# Substitutions in a minibinder against fluorescence recovery protein

The target was fluorescence recovery protein.

Target sequence: MTQVDWPSTETEIARKAFHKGNERAVTVLIGVIQTKSQSLNSLESVCSLHDYLSTERYEIEGRMEFNYDTILFSLAEMMKRNLIEATDLQGLDPKKVSKIKAMSLF

Starting binder sequence: GPSRAEQLRAQIEILQRMFAIITEGDDEDDVPVPPGSPAGIAQADPRRYQALYRRRYRRTMRRLRRQLRRAAA

Predicted complex (target, then binder):
């Protein structure tokens, strides 16, 4: 998908969903840190938490910038992770929604 | 109700149709994924996502086809 395929109204819907998904990813990350911190009992569990944080930070940073070429993939990854819902995509072209939903199954 | 083998065949058909939606209009050649990315996904590169989804699809289909062979034996 390129910018030419994105009318301004659809762009605003996608930006809002993208922002919501990134905000929810941070909320989920904070909750997981809190839960995992209660279970720390060894060097191994500390290293496991560190690895989890490093991976999640990289994933969030990889989605910080809205990009027309990759936005469908970003929204699909967010939907797969339950960070956004189908209702957040109301108003997008049905072809775009179908693509996002299909990608979120994989 | 349907047998496990029948359920697996139906699931394979559904996922094949879903993957056709994902790849509509894409080039059919595999696209190399640049090395060295911690997550294996290059940011802002649609070719890496296309390769990722093809890889996920092949892995899923191999798993389901193995399960189908066991259920049909």
């Amino acid at each position: 998908m390129t910018q030419v395929d994105w009318p301004s109204t659809e762009t605003e819907i996608a930006r809002k969903a993208f922002h919501k998904g990134n905000e929810r990813a941070v909320t989920v990350l904070i909750g997981v840190i809190q839960t995992k911190s209660q279970s720390l009992n060894s060097l191994e569990s500390v290293c496991s938490l560190h690895d989890y944080l490093s991976t999640e930070r990289y994933e969030i940073e990889g989605r910080m910038e809205f990009n027309y070429d990759t936005i469908l993939f970003s929204l699909a990854e967010m939907m797969k992770r339950n960070l956004i819902e189908a209702t957040d995509l109301q108003g997008l072209d049905p072809k775009k929604v179908s693509k996002i939903k299909a990608m979120s199954l994989f | 109700g349907p047998s496990r083998a029948e359920q697996l065949r139906a699931q394979i058909e559904i996922l094949q149709r879903m993957f056709a939606i994902i790849t509509e209009g894409d080039d059919e050649d595999d696209v190399p994924v640049p090395p060295g990315s911690p997550a294996g996904i290059a940011q802002a590169d649609p070719r890496r996502y296309q390769a990722l989804y093809r890889r996920r699809y092949r892995r899923t289909m191999r798993r389901l086809r193995r399960q189908l062979r066991r259920a049909a034996a």

All structures and binding effects were model predictions, and experiments might show otherwise.

## 1. P46->R + Y53->R

In the starting binder's second helix, P46 rested against target D69 and T70, while Y53 contacted target F73, M103 and F106 and hydrogen-bonded to E77. The predicted effect of the pair was to weaken binding greatly. The variant could not be placed reliably on the target. Exchanging an aromatic ring for a charge among hydrophobic residues may have been costly, but neither substitution was tested alone.

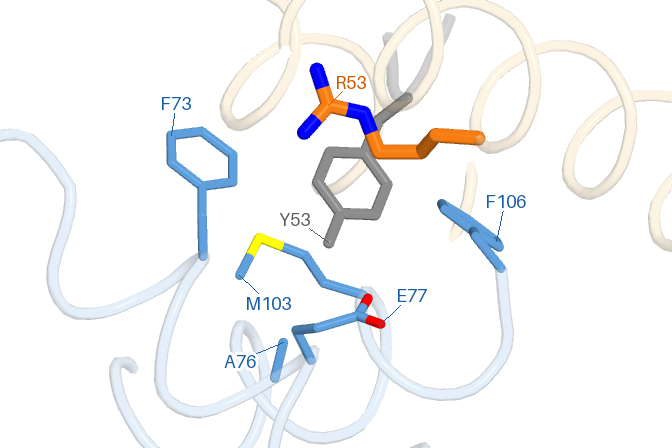
Y53->R beside target F73, E77, M103 and F106, with the old side chain gray, the new one orange and target residues blue. Only one of the repeated predictions is pictured each time, with dashes for its possible hydrogen bonds; some don't hold up in repeat predictions, and the text doesn't count them.

## 2. R56->K

Binder R56, in the second helix, formed a salt bridge with target E77, lay against F106 and sat near the like-charged K80. For predicted binding, R56->K was detrimental. Lysine stayed near target K80 and F106 and hydrogen-bonded to the F106 backbone, but the salt bridge disappeared. Arginine's longer reach and broad charged group probably suited E77 better.

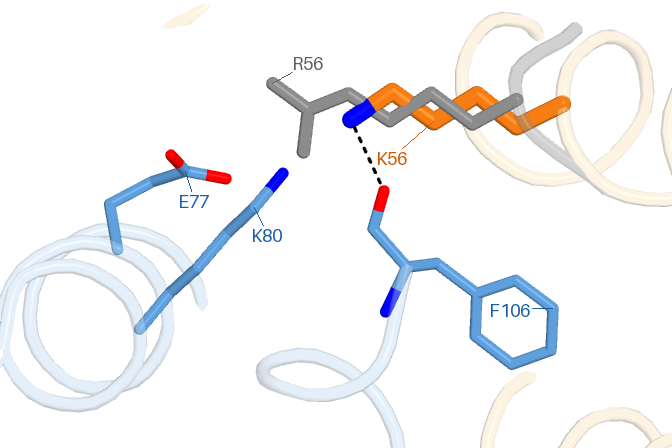
R56->K with target E77, K80 and F106.

## 3. F19->Q

F19, in the binder's first helix, only grazed target F106. Relative to the running best, predicted affinity decreased following F19->Q. No dependable binding geometry emerged, and so slight an original contact did not explain the loss.

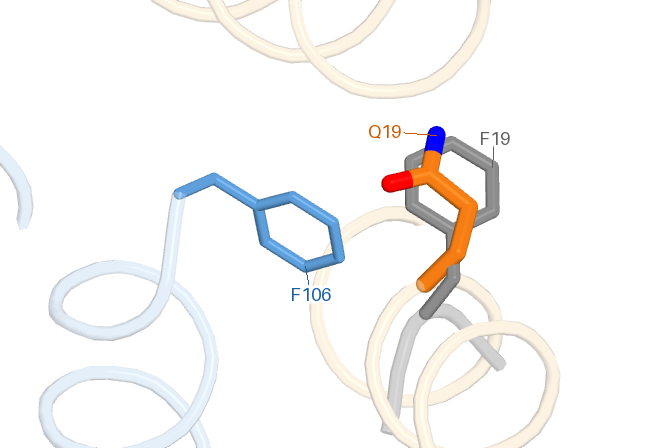
F19->Q next to target F106.

## 4. I22->H

Binder I22, in the first helix, nestled against target A102, M103 and F106. The I22->H change sharply decreased the binder's computed affinity. The model left the complex unresolved; a flat, polar imidazole was presumably a poor match for this hydrophobic patch.

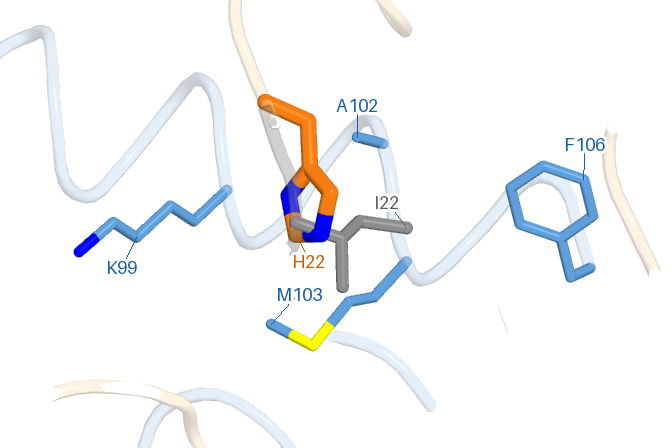
I22->H among target K99, A102, M103 and F106.

## 5. R56->D

This substitution reversed the charge of binder R56, which paired with target E77 and leaned on F106. Its modelled effect was to weaken binding severely. New contacts could not be assigned, but aspartate could not preserve the salt bridge and may have been repelled by E77.

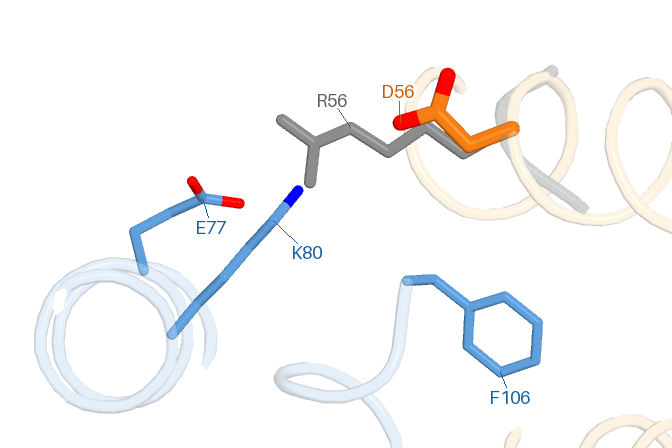
R56->D laid onto the earlier design's pose, with target E77, K80 and F106.

## 6. R56->Y

An aromatic side chain replaced binder R56 beside target E77, K80 and F106. For predicted binding, R56->Y was highly detrimental. The binder's position became uncertain, suggesting that any ring packing against F106 could not make up for the missing positive charge.

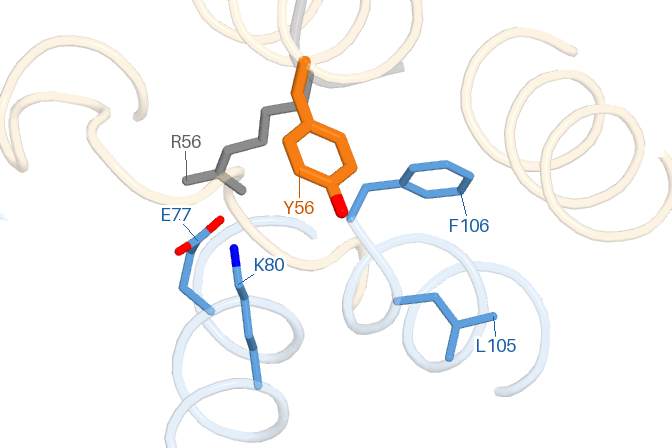
R56->Y superimposed on the earlier design's pose, with target E77, K80, L105 and F106.

## 7. I21->V + L52->A

Binder I21, in the first helix, contacted target K99 and A102, whereas binder L52, in the second, only brushed target E77. Computed affinity following the pair fell far below that of the running best. No trustworthy arrangement was obtained. Both substitutions removed hydrophobic bulk, possibly loosening the interface or the binder's own fold, but their effects could not be separated.

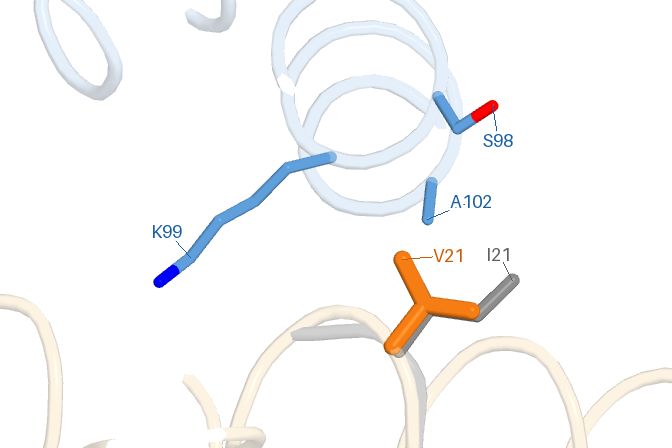
I21->V with target S98, K99 and A102.

## 8. R56->Q

Neutral, polar glutamine replaced binder R56, the salt-bridge partner of target E77 and a neighbor of F106. The change greatly decreased the binder's predicted affinity. Its contacts could not be modelled with confidence, though the result suggested that hydrogen-bonding capacity alone was no substitute for a positive charge.

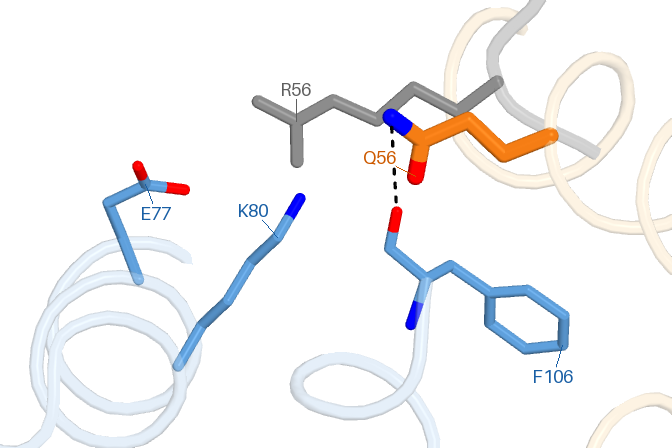
R56->Q near target E77, K80 and F106.

## 9. A39->G

A39, in the binder's second helix, made marginal contact with target E59. The computed effect of A39->G was to leave binding about as it was, and the starting design remained the running best. Glycine skimmed target R57 and E61, and binder A44 gained contact with target T70. The peripheral methyl group apparently mattered little.

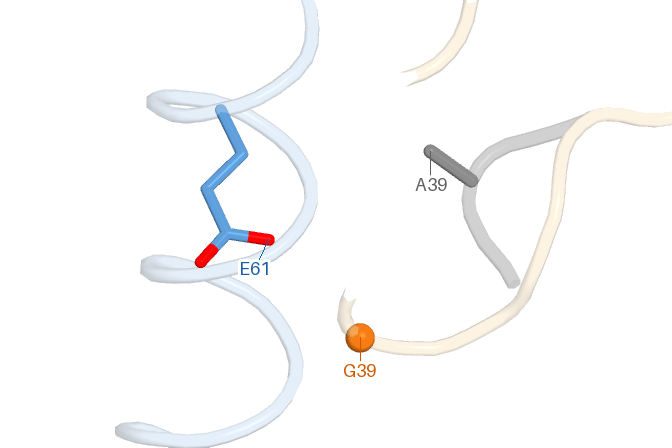
A39->G near target E61, with the old binder laid onto the new pose.

## 10. Y49->K

Binder Y49, in the second helix, lay against target T70 and F73. For predicted binding, Y49->K was beneficial, and the variant became the running best. Lysine kept the F73 contact but not that with T70, and binder Y53 lost its hydrogen bond to target E77. These losses did not explain the gain. Added positive charge may have complemented target D69 and E77, although K49 formed no salt bridge here.

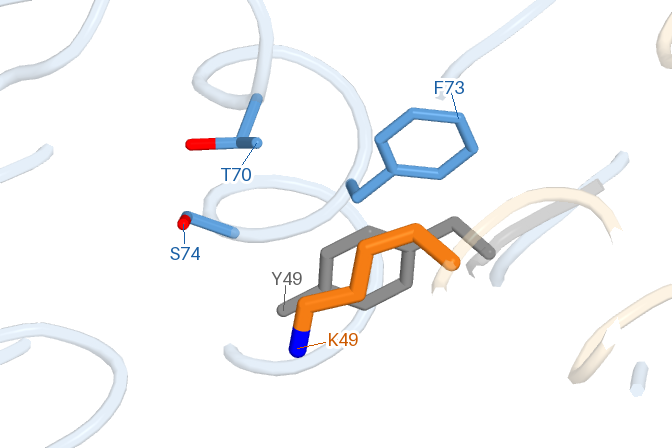
Y49->K with target T70, F73 and S74.

## 11. I22->L

Binder I22, in contact with target A102, M103 and F106, was exchanged for its isomer. Against the running best, predicted affinity decreased steeply following I22->L. The variant had no well-defined placement. Because leucine is similarly large and hydrophobic, the position probably depended on shape, particularly isoleucine's branch at the beta carbon.

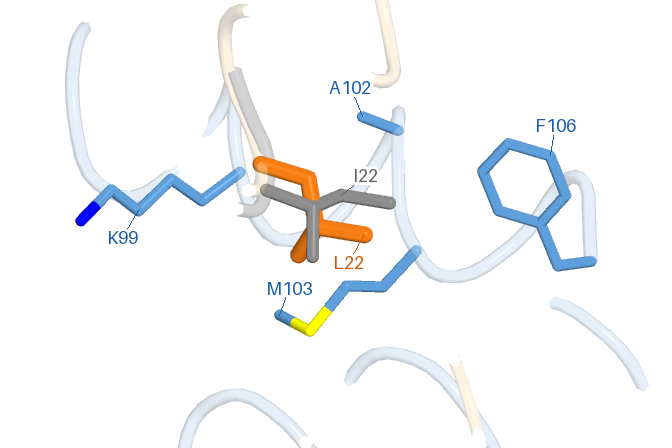
I22->L among target K99, A102, M103 and F106.

## 12. L15->A

In the running best, L15 of the first helix touched target L105 and F106. The L15->A change increased the binder's modelled affinity and was carried forward. Alanine retained only the contact with target F106, which also gained binder T60 as a partner and lost binder Y53. The smaller side chain may have let the F106 ring settle more comfortably between the helices.

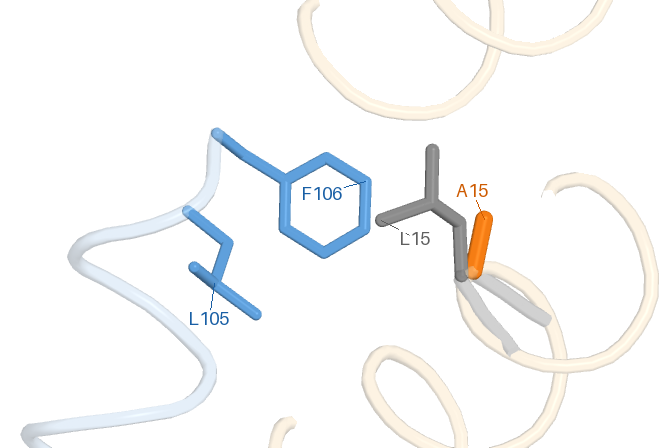
L15->A beside target L105 and F106.

## 13. D45->R + P46->V

In the binder's second helix, D45 scarcely reached target T70, and P46 rested on target D69. The predicted effect of the pair was to strengthen binding, making this variant the running best. R45 formed a salt bridge with D69, and V46 kept proline's contact. Charge reversal near an acidic residue plausibly helped, as might removing proline from a helix, but neither contribution was isolated.

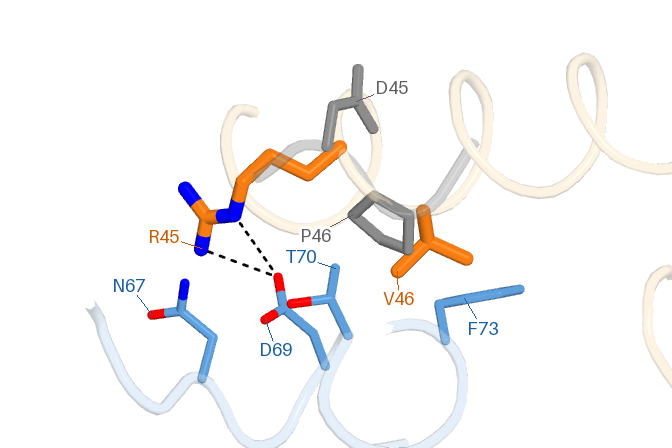
D45->R + P46->V with target N67, D69, T70 and F73.

## 14. Y53->D + R56->A

Binder Y53 covered target F73 and M103, while binder R56 paired with target E77 and touched F106. For computed binding, the combination was strongly detrimental. No credible complex was modelled. The likely cause was the joint loss of aromatic packing and a salt bridge, perhaps worsened by a new negative charge near E77.

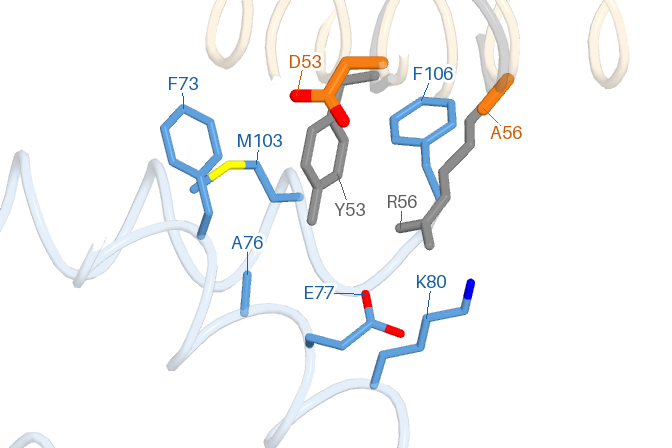
Y53->D + R56->A laid onto the earlier design's pose, with target F73, E77, K80, M103 and F106.

## 15. I22->V + R45->L

Binder I22 sat against target A102, M103 and F106, and binder R45 formed the salt bridge with target D69. Predicted affinity following the pair was roughly maintained, and the running best was not replaced.

V22 kept the hydrophobic contacts and added a backbone hydrogen bond to target K99, consistent with a preference for beta branching. L45 lost the salt bridge and only grazed target N67 and T70. Elsewhere, binder F19 engaged target F106, and target K99 gained a salt bridge with binder D26 while losing contact with binder I21. Gains and losses may have cancelled.

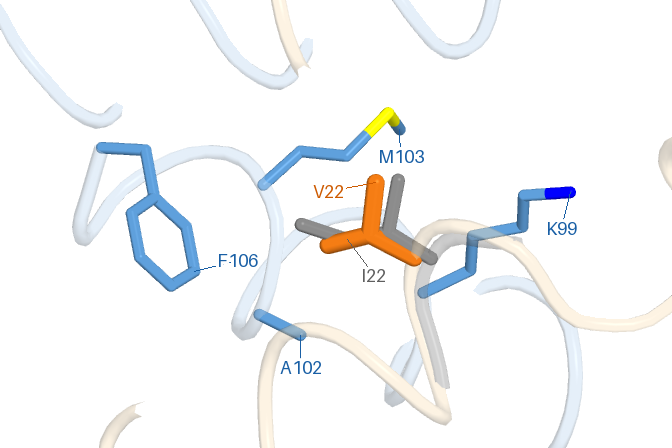
I22->V among target K99, A102, M103 and F106.

## 16. A42->I + R56->S

Binder A42, in the second helix, touched target D69, and binder R56 still engaged target E77 and F106. The double change decreased the binder's predicted affinity.

I42 stayed on D69, while S56 made only a hydrogen bond to the F106 backbone. Target F106 lost binder A15 and T60 but regained Y53, and binder R45 lost its salt bridge. Binder K49 took over the pairing with target E77, which may have softened the loss of arginine, although the two substitutions were not assessed separately.

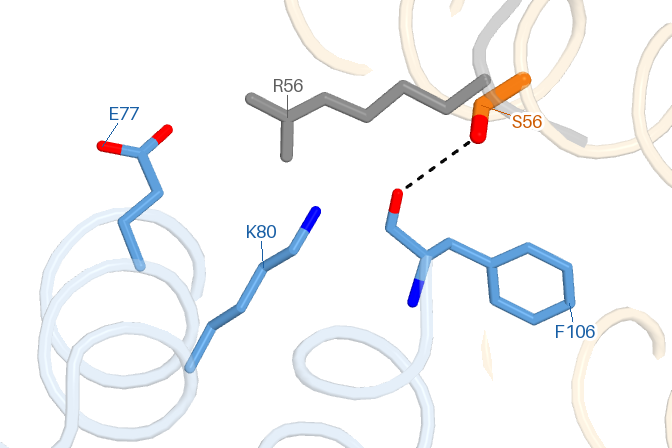
R56->S with target E77, K80 and F106.

## Overall best design and target preferences

The best design was variant 13, which carried L15->A + D45->R + P46->V + Y49->K. It had a confidently modelled interface and was predicted to bind far better than the start.

Final binder sequence: GPSRAEQLRAQIEIAQRMFAIITEGDDEDDVPVPPGSPAGIAQARVRRKQALYRRRYRRTMRRLRRQLRRAAA

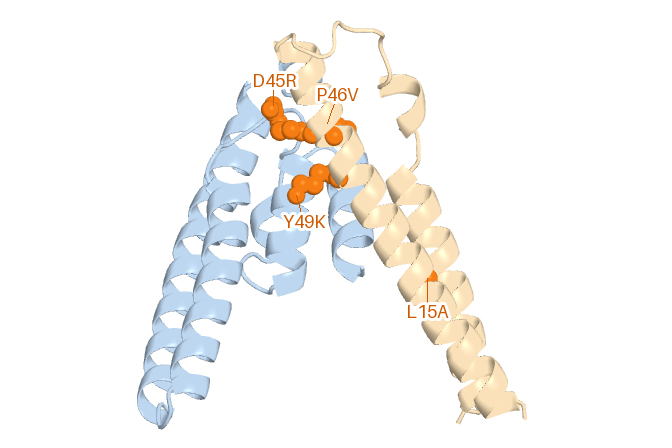
The final complex, with the target pale blue, the binder pale orange and side chains that differ from the start as orange spheres.

The predictions favored close hydrophobic packing over target F73, A102, M103, L105 and F106. The binder's first helix supplied A15, M18, I21 and I22, and its second supplied Y53, Y57 and T60. Alanine was preferred to leucine at position 15, and position 22 appeared to need a beta-branched hydrophobic residue. Keeping aromatic Y53 and the bulk of I21 and L52 was also favored, on evidence from paired substitutions only.

Around this patch, the predictions favored complementary charges: binder R56 with target E77, binder R45 with target D69, and binder E24 with target K95. Support was strongest for R56; R45 was replaceable in one paired variant, and E24 was never varied. Lysine was preferred to tyrosine at binder position 49, and valine suited position 46 alongside R45. The binder changes to avoid, by these predictions, were replacing R56, placing histidine or leucine at 22 or glutamine at 19, and probably introducing a charge at 53.